Researcher: The target is a TNT domain-containing protein from Pseudonocardiaceae, or possibly one domain of it.

Target sequence: MELEPGTEIDRFGEDDGNLVYAVGTPFSERSLVPEWVERPYHAYRVRQPVQVLTGAAIPWFEQPGGGTAYLLPDAIGELVALGRLVEISGRDRPRG

Starting nanobody, numbered sequentially along the chain: EVQLVESGGGLVQAGGSLRLSCVASGIPISDLPMAWYRQPPGNERDWVATISDDYIEYADSVKGRFTVSRDNAKNTLYLQMNSLEPEDTATYYCWDGFFNIWGQGTLVTVSS

Predicted starting complex, target first:
């Protein structure tokens, strides 16, 4: 699918990864390692259309999952450098 | 089209080593939670190891003998198996924990 400009996504982690979620997805719906809730939280906005793979996170790590996830074609930092994404501030990290 | 293809299985004597590969196509695996499973003949599929970014966990039965790793440039997941025992005989599968995609498996036979 294609993420349209204005779409907001977020991540618990650095910009060297390519797995992101619809902004505001509760942590428990992401099916991530529980300790990763401590990672830096970052949100981004799509500036130019980005082709992604999408799916619902399956239950894992004793988490219920079900959050909408996106796999980006490149690391977040590369997409930001290319102007495809921009980091946004003022978003609160989601509660679990 | 998203595919996982395992390779590297074969016949090995007890105490030996093998390295399994899982090549992914149509899906970048760098950030993907992935796992190895195995199915011994006539038995259910058992979990072997999980990798997600810097998190790695092993089943107790393989801890210290098996090592999972990933080469993102080659989009490939590896399982290094050392000190193999006859009970390690199984078809080994890689699995994508995000999209629930399975490979077709690669057979490992450990002879005594």
């Amino acid at each position: 699918m294609e993420l349209e400009p204005g779409t907001e996504i977020d991540r618990f982690g650095e910009d060297d990864g390519n797995l992101v979620y619809a902004v505001g997805t509760p942590f428990s719906e992401r099916s991530l390692v529980p300790e990763w809730v401590e990672r830096p939280y970052h949100a981004y906005r799509v500036r130019q259309p980005v082709q992604v793979l999408t799916g619902a996170a399956i239950p894992w790590f004793e988490q219920p999952g079900g959050g909408t996830a996106y796999l980006l074609p490149d690391a977040i930092g590369e997409l930001v450098a290319l102007g495809r994404l921009v980091e946004i501030s003022g978003r609160d990290r989601p509660r679990g | 089209e998203v595919q996982l293809v395992e390779s590297g299985g074969g016949l090995v004597q007890a105490g030996g080593s093998l390295r399994l590969s899982c090549v992914a196509s149509g899906i970048p695996i760098s950030d993907l939670p992935m796992a190895w499973y195995r199915q011994p003949p006539g038995n259910e599929r058992d979990w072997v190891a999980t990798i997600s970014d810097d998190y790695i966990e092993y089943a107790d039965s393989v801890k210290g003998r098996f090592t999972v790793s990933r080469d993102n440039a080659k989009n490939t997941l590896y399982l290094q198996m050392n000190s193999l025992e006859p009970e390690d005989t199984a078809t080994y599968y890689c699995w994508d924990g995000f999209f629930n995609i399975w490979g077709q498996g690669t057979l490992v036979t450990v002879s005594s």

Modeller: All structures and outcomes here are computed, so every statement about binding is a prediction rather than a measurement.

Researcher: The first variant changes Tyr55 to Arg in the binder's CDR2. The tyrosine rests against the target's Val33 and Phe61. How does it fare?

Modeller: It ranks worse, and the starting design remains the incumbent. The complex cannot be placed with confidence, so there are no new contacts to read. A flexible, charged side chain is probably a poor substitute for a ring on that nonpolar patch.

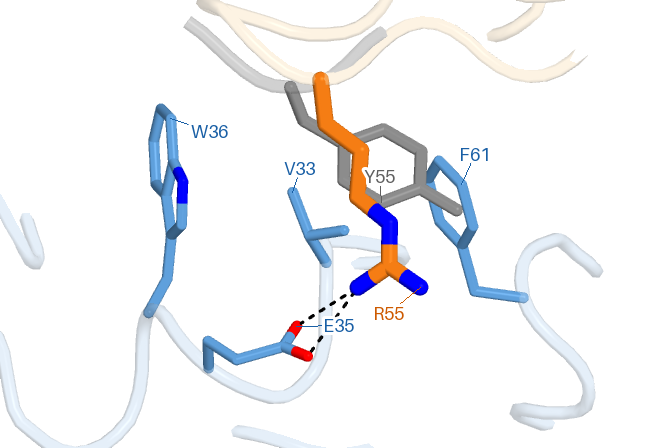
Tyr55 to Arg near target Val33, Trp36 and Phe61, with the old side chain gray, the new one orange and target residues blue. These views use one predicted model apiece and draw its polar contacts as dashes; a bond that most other predictions lack is treated as absent in the text.

Researcher: What about Asp31 to Gly in CDR1 with Phe99 to Leu in CDR3? Asp31 forms a salt bridge with target Arg11, touches Gly17 and Leu19, and hydrogen-bonds to the backbone of Asn18 and Leu19. Phe99 lies against target Leu53, Thr54 and Leu71.

Modeller: Predicted affinity is about the same, so neither mutation is kept. Gly31 makes a backbone hydrogen bond to target Asn18, and Leu99 only grazes Thr54. The binder's Pro28 now reaches target Leu71, and its Phe98 reaches Leu53 and Thr54, which may make up for the lost contacts.

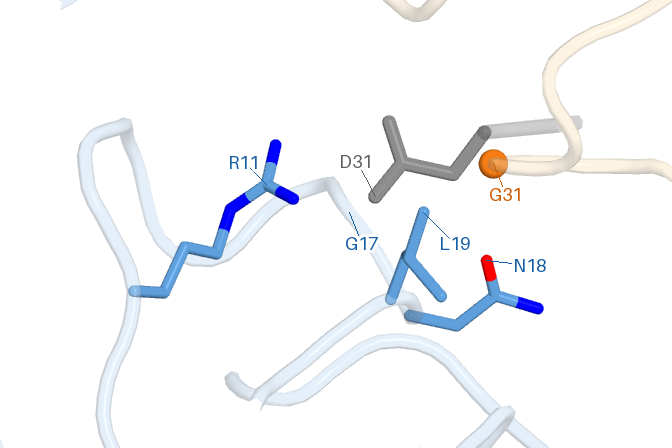
Asp31 to Gly, with target Arg11, Gly17, Asn18 and Leu19.

Researcher: Phe98 in CDR3 sits on the target's Leu19 and Ala69. What does Phe98 to Tyr do?

Modeller: The ranking hardly moves, and the phenylalanine stays. Tyr98 keeps those contacts, adds target Tyr21 and Ala57, and hydrogen-bonds to Tyr21 and the backbone of Arg30. The new bonds may only repay the cost of taking a hydroxyl out of water.

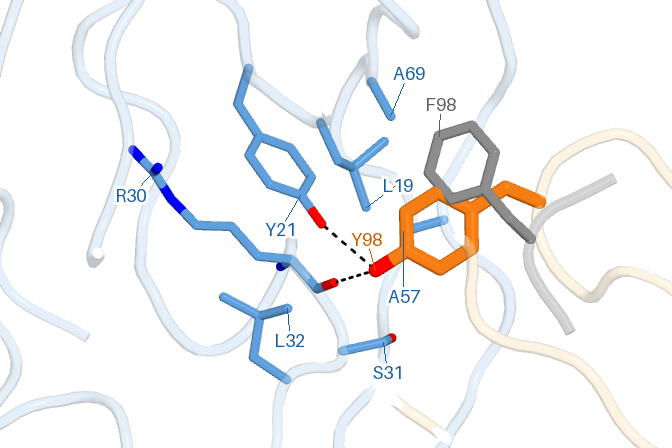
Phe98 to Tyr, with target Leu19, Tyr21, Arg30, Ala57 and Ala69.

Researcher: And Ile27 to Trp in CDR1? The isoleucine touches target Leu53 and Leu71.

Modeller: That is a predicted gain, and the variant becomes the incumbent. Trp27 keeps both leucines, extends over target Gln51, Val52, Leu72 and Pro73, and hydrogen-bonds to the backbone of Leu71 and Leu72. The indole likely suits this site because it offers both a broad nonpolar face and a hydrogen-bond donor.

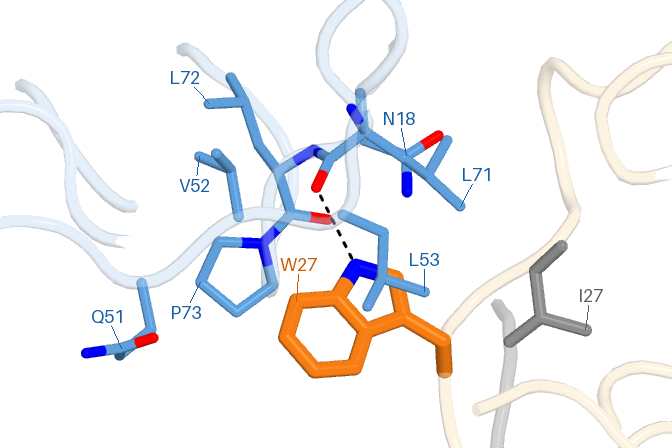
Ile27 to Trp, with target Gln51, Val52, Leu53, Leu71, Leu72 and Pro73.

Researcher: On that design, take Pro28 to Phe with Asp31 to Gly. Pro28, also in CDR1, touches target Pro73 and makes a backbone hydrogen bond to Asn18. Asp31 still pairs with target Arg11.

Modeller: The pair ranks far worse, with no reliable binding geometry, and is dropped. Gly31 is tolerated in the earlier pairing, which casts suspicion on Phe28, perhaps through crowding or a less rigid loop. But the background differs, and neither mutation is isolated.

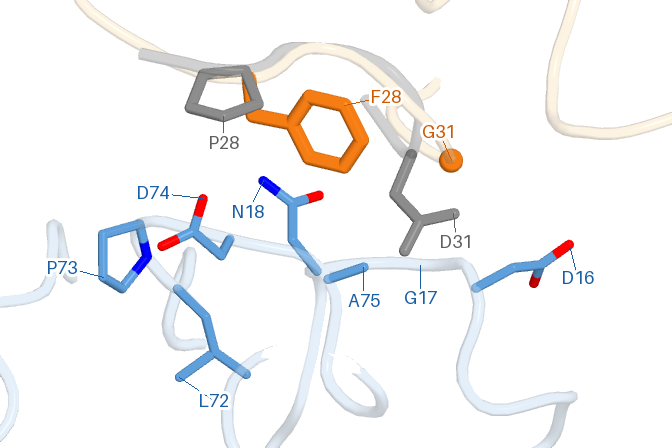
Pro28 to Phe and Asp31 to Gly, with target Gly17, Asn18, Pro73 and Asp74.

Researcher: In the incumbent, Phe99 contacts the target's Leu53 and Leu71. How does Phe99 to Met compare?

Modeller: It comes out roughly level, so the incumbent stands. Met99 holds on to target Leu53, while the binder's Phe98 picks up Leu53, Thr54 and Leu71. The neighboring ring again seems to cover for a smaller residue at 99.

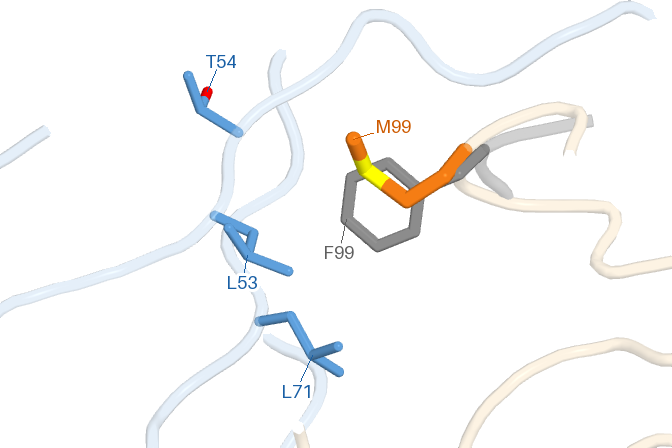
Phe99 to Met, with target Leu53, Thr54 and Leu71.

Researcher: Asp31 to Lys reverses the charge of the binder residue that pairs with target Arg11 and bonds to the backbone of Asn18 and Leu19. What follows?

Modeller: Predicted affinity is lower, and Asp31 stays. Lys31 trades those contacts for a salt bridge to target Asp16, and the binder's Leu32 gains Leu19. Since glycine can be tolerated here, the trouble may be a long, positive side chain near Arg11, more than the missing aspartate.

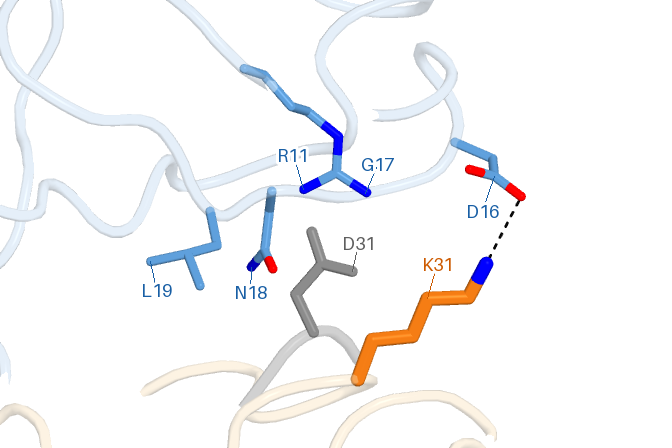
Asp31 to Lys, with target Arg11, Asp16, Asn18 and Leu19.

Researcher: Ser30 in CDR1 only brushes the target's Asn18. What about Ser30 to Asp?

Modeller: The prediction is essentially unchanged, and the mutation is left behind. Asp30 is just as marginal against Asn18, although the binder's Asp31 adds a backbone hydrogen bond to that residue. Position 30 probably lies too near the rim to matter much.

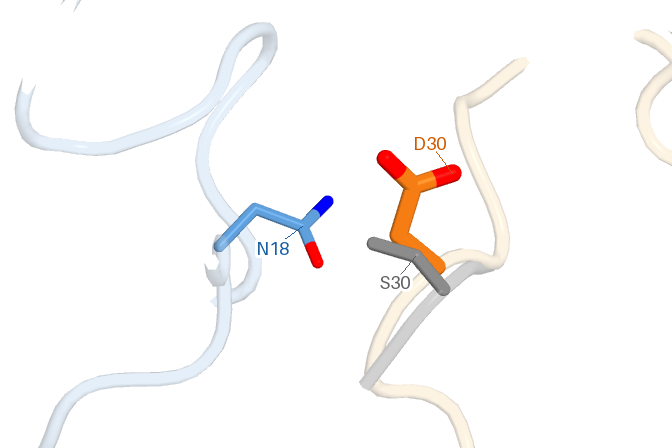
Ser30 to Asp, with target Asn18.

Researcher: Asp54 in CDR2 has a salt bridge with target Arg39. How does Asp54 to Tyr rank?

Modeller: Worse than the incumbent, which stays. Tyr54 makes only glancing contact with Arg39, so it appears to give up a favorable charge without finding a surface for its ring.

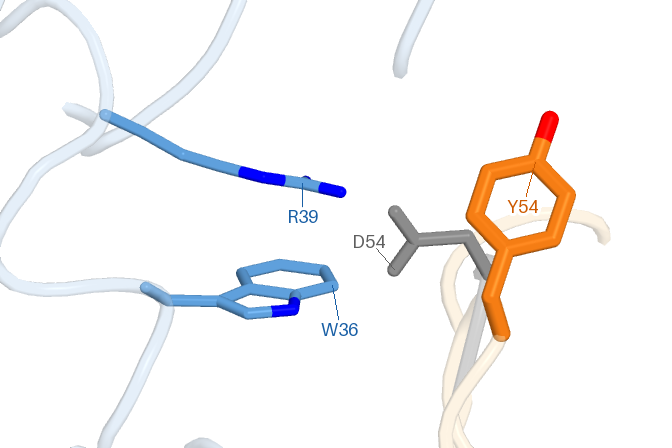
Asp54 to Tyr, with target Trp36 and Arg39.

Researcher: Now Asp31 to Tyr with Asp53 to Trp. Asp31 is the partner of target Arg11, while Asp53, in CDR2, leans on target Trp36 and forms a salt bridge with Arg39.

Modeller: The result is a large predicted loss, and both aspartates stay. No dependable complex emerges. Each mutation puts a bulky ring where an acid faces an arginine, which could plausibly hurt, but their effects cannot be separated.

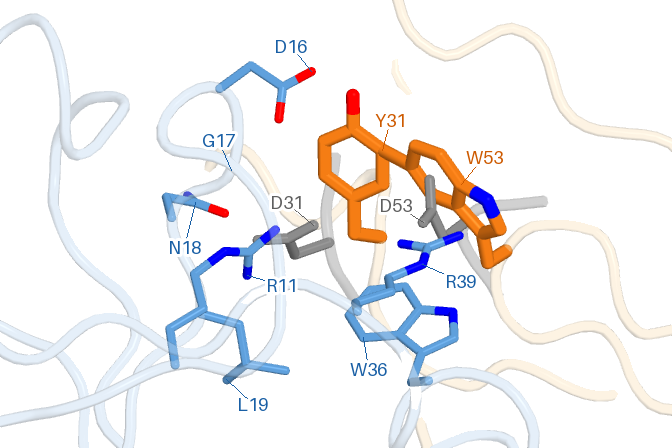
Asp31 to Tyr and Asp53 to Trp, with target Arg11, Asn18, Trp36 and Arg39.

Researcher: What of Pro33 to Asp with Asp53 to Phe? Pro33 in CDR1 rests on the target's Trp60, and Asp53 has its contacts with target Trp36 and Arg39.

Modeller: This variant ranks far worse and is set aside, again with the binder's placement uncertain. It puts a charge against an aromatic surface and removes one beside Arg39. Either could be responsible.

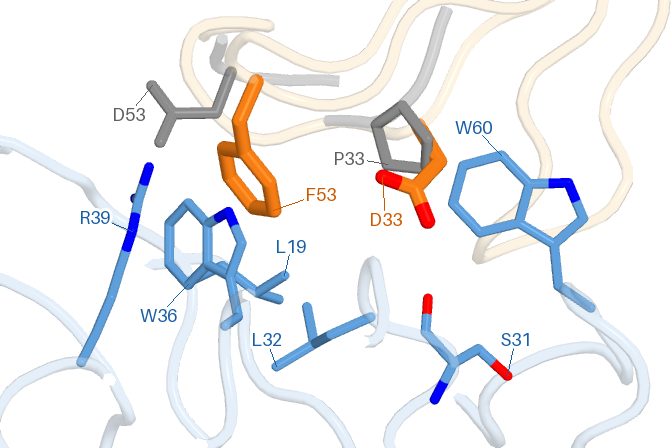
Pro33 to Asp and Asp53 to Phe, with target Trp36, Arg39 and Trp60.

Researcher: Back in CDR3, take Phe98 to His with Phe99 to Met. The old rings touch target Leu19 and Ala69, and Leu53 and Leu71, respectively.

Modeller: Predicted affinity is higher, and both mutations join Trp27 in the new incumbent. His98 keeps the old contacts, adds target Tyr21, Ser31, Ala57 and Trp60, and hydrogen-bonds to Tyr21 and the backbone of Arg30 and Ser31. Met99 spreads over target Leu53, Thr54, Ala69, Tyr70 and Leu71. Elsewhere, the binder's Val2 gains target Leu53, while its Asp54 loses the salt bridge to Arg39.

Met99 alone is neutral, so the gain probably needs His98, either by itself or in combination. Tyr98 makes similar hydrogen bonds without benefit, which suggests that the fit of the smaller ring matters too.

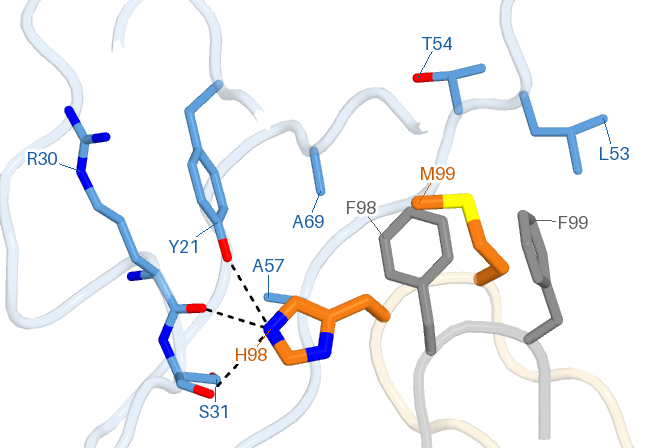
Phe98 to His and Phe99 to Met, with target Tyr21, Arg30, Ser31, Leu53, Thr54 and Ala69.

Researcher: Ser52 in CDR2 makes light contact with target Val33, Trp36 and Phe61. What happens with Ser52 to Leu?

Modeller: It ranks about the same and is not adopted. Leu52 settles against all of those and Trp60, and the binder's Glu57 gains a hydrogen bond to Trp60. However, binder Pro33 and Thr50 lose target Phe61, and Asp53 loses its salt bridge to Arg39. The gains and losses may cancel.

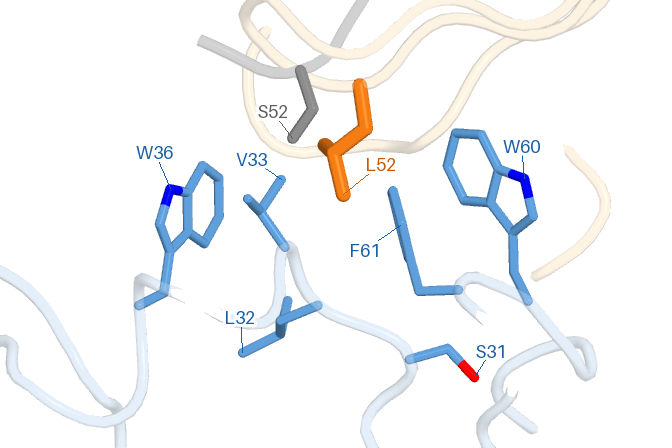
Ser52 to Leu, with target Val33, Trp36, Trp60 and Phe61.

Researcher: The binder's Pro33 now touches target Trp60 and Phe61. And Pro33 to Leu?

Modeller: That brings a large predicted gain, and Leu33 is carried forward. It lies against target Ile58 and Trp60, so it may fill that hydrophobic site better than proline can. Removing the proline may also let CDR1 resettle. The binder's Ile29 and Asp31 gain backbone hydrogen bonds to target Asn18 as Pro28 loses its own, and in CDR2, Asp54 regains Arg39.

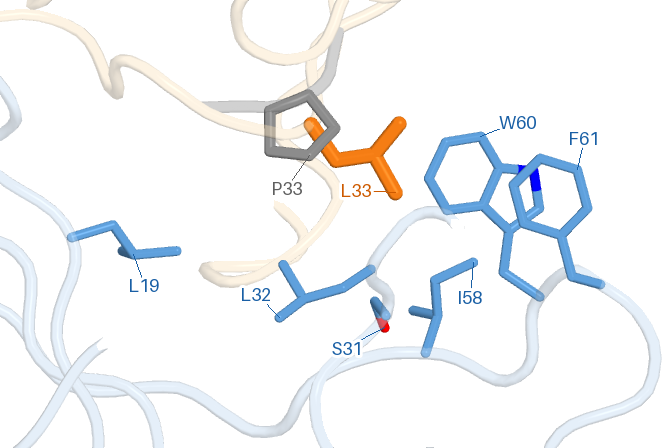
Pro33 to Leu, with target Ile58, Trp60 and Phe61.

Researcher: In this incumbent, Asp53 touches target Trp36 and pairs with Arg39. What does Asp53 to Gly do on its own?

Modeller: Predicted affinity is far lower, so the aspartate stays. Gly53 has no lasting contact with the target. The effect seems to reach CDR1, where the binder's Trp27 loses its hydrogen bonds to the backbone of target Leu71 and Leu72, and Pro28 moves from Pro73 to Asn18.

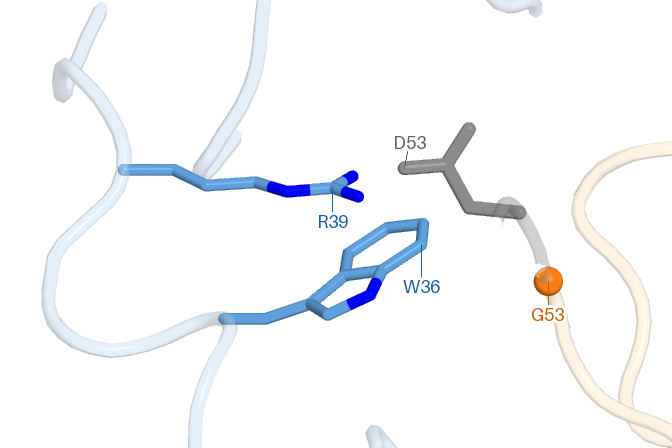
Asp53 to Gly, with target Trp36 and Arg39.

Researcher: And Asp53 to Ser, a small polar side chain in place of that same acid?

Modeller: It also ranks far worse and is discarded. Ser53 still touches target Trp36, but the salt bridge is gone, and binder Ile29 and Asp31 lose their backbone hydrogen bonds to Asn18. Together with the glycine result, this suggests that the carboxylate matters. Still, the Leu52 variant loses that salt bridge at no net cost, so the aspartate may also help shape the loop or position the binder.

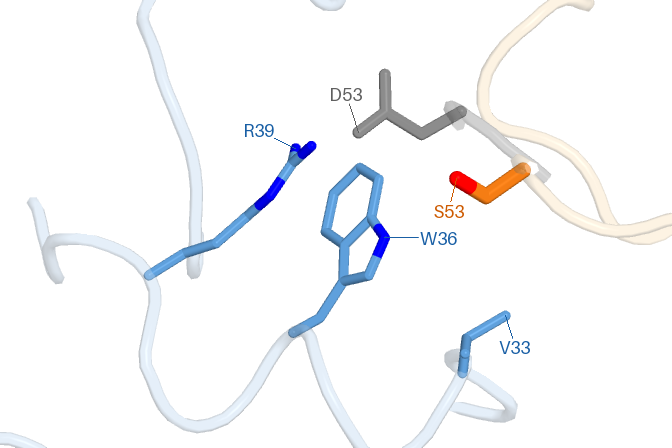
Asp53 to Ser, with target Val33, Trp36 and Arg39.

Researcher: The binder's Tyr55 now lies against target Val33, Trp36, Trp60 and Phe61. Tyr55 to Phe removes only its hydroxyl. How does that compare?

Modeller: It is a large predicted loss, and Tyr55 is retained. Phe55 keeps Val33, Trp60 and Phe61, but both it and the binder's Ser52 lose target Trp36, and the backbone bonds from Ile29 and Asp31 to target Asn18 disappear. No hydrogen bond to the target is seen for the hydroxyl, so the contacts do not fully explain a drop this large.

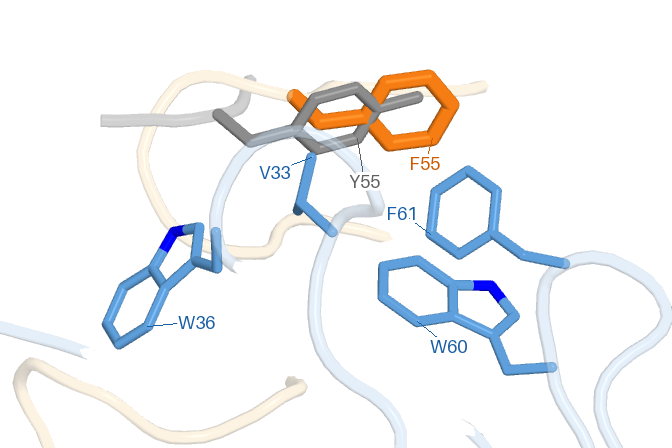
Tyr55 to Phe, with target Val33, Trp36, Trp60 and Phe61.

Researcher: Which design ranks best overall?

Modeller: The one carrying Ile27 to Trp, Pro33 to Leu, Phe98 to His and Phe99 to Met. It ranks far better than the start, and its interface is predicted with confidence.

Final sequence: EVQLVESGGGLVQAGGSLRLSCVASGWPISDLLMAWYRQPPGNERDWVATISDDYIEYADSVKGRFTVSRDNAKNTLYLQMNSLEPEDTATYYCWDGHMNIWGQGTLVTVSS

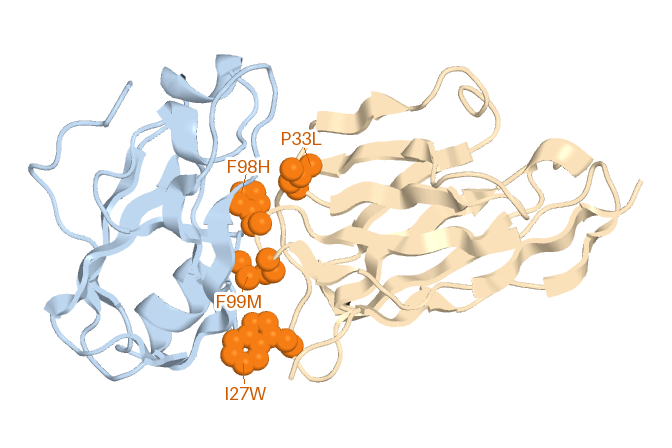
The final complex, with the target pale blue, the binder pale orange and the side chains that differ from the start as orange spheres.

Researcher: So what does this target want from a binder?

Modeller: The predictions favor close nonpolar packing supported by well-placed polar groups. In CDR1, that means tryptophan at 27, covering target Leu53 and Leu71 and bonding to the nearby backbone, and leucine at 33 against Ile58 and Trp60. In CDR3, they favor histidine at 98, bonded to target Tyr21 and the Arg30 backbone, together with methionine at 99 over Leu53 and Leu71. In CDR2, they favor aspartates at 53 and 54 facing target Arg39, and specifically tyrosine at 55 against Val33, Trp36, Trp60 and Phe61.

Binder positions 30 and 52 tolerate the mutations tried, and aspartate suits 31 without appearing essential. The predictions argue against lysine at 31, glycine or serine at 53, tyrosine at 54, and arginine or phenylalanine at 55. Large rings at 28, 31 or 53 and an acid at 33 are also suspect, though they appear only in paired mutations.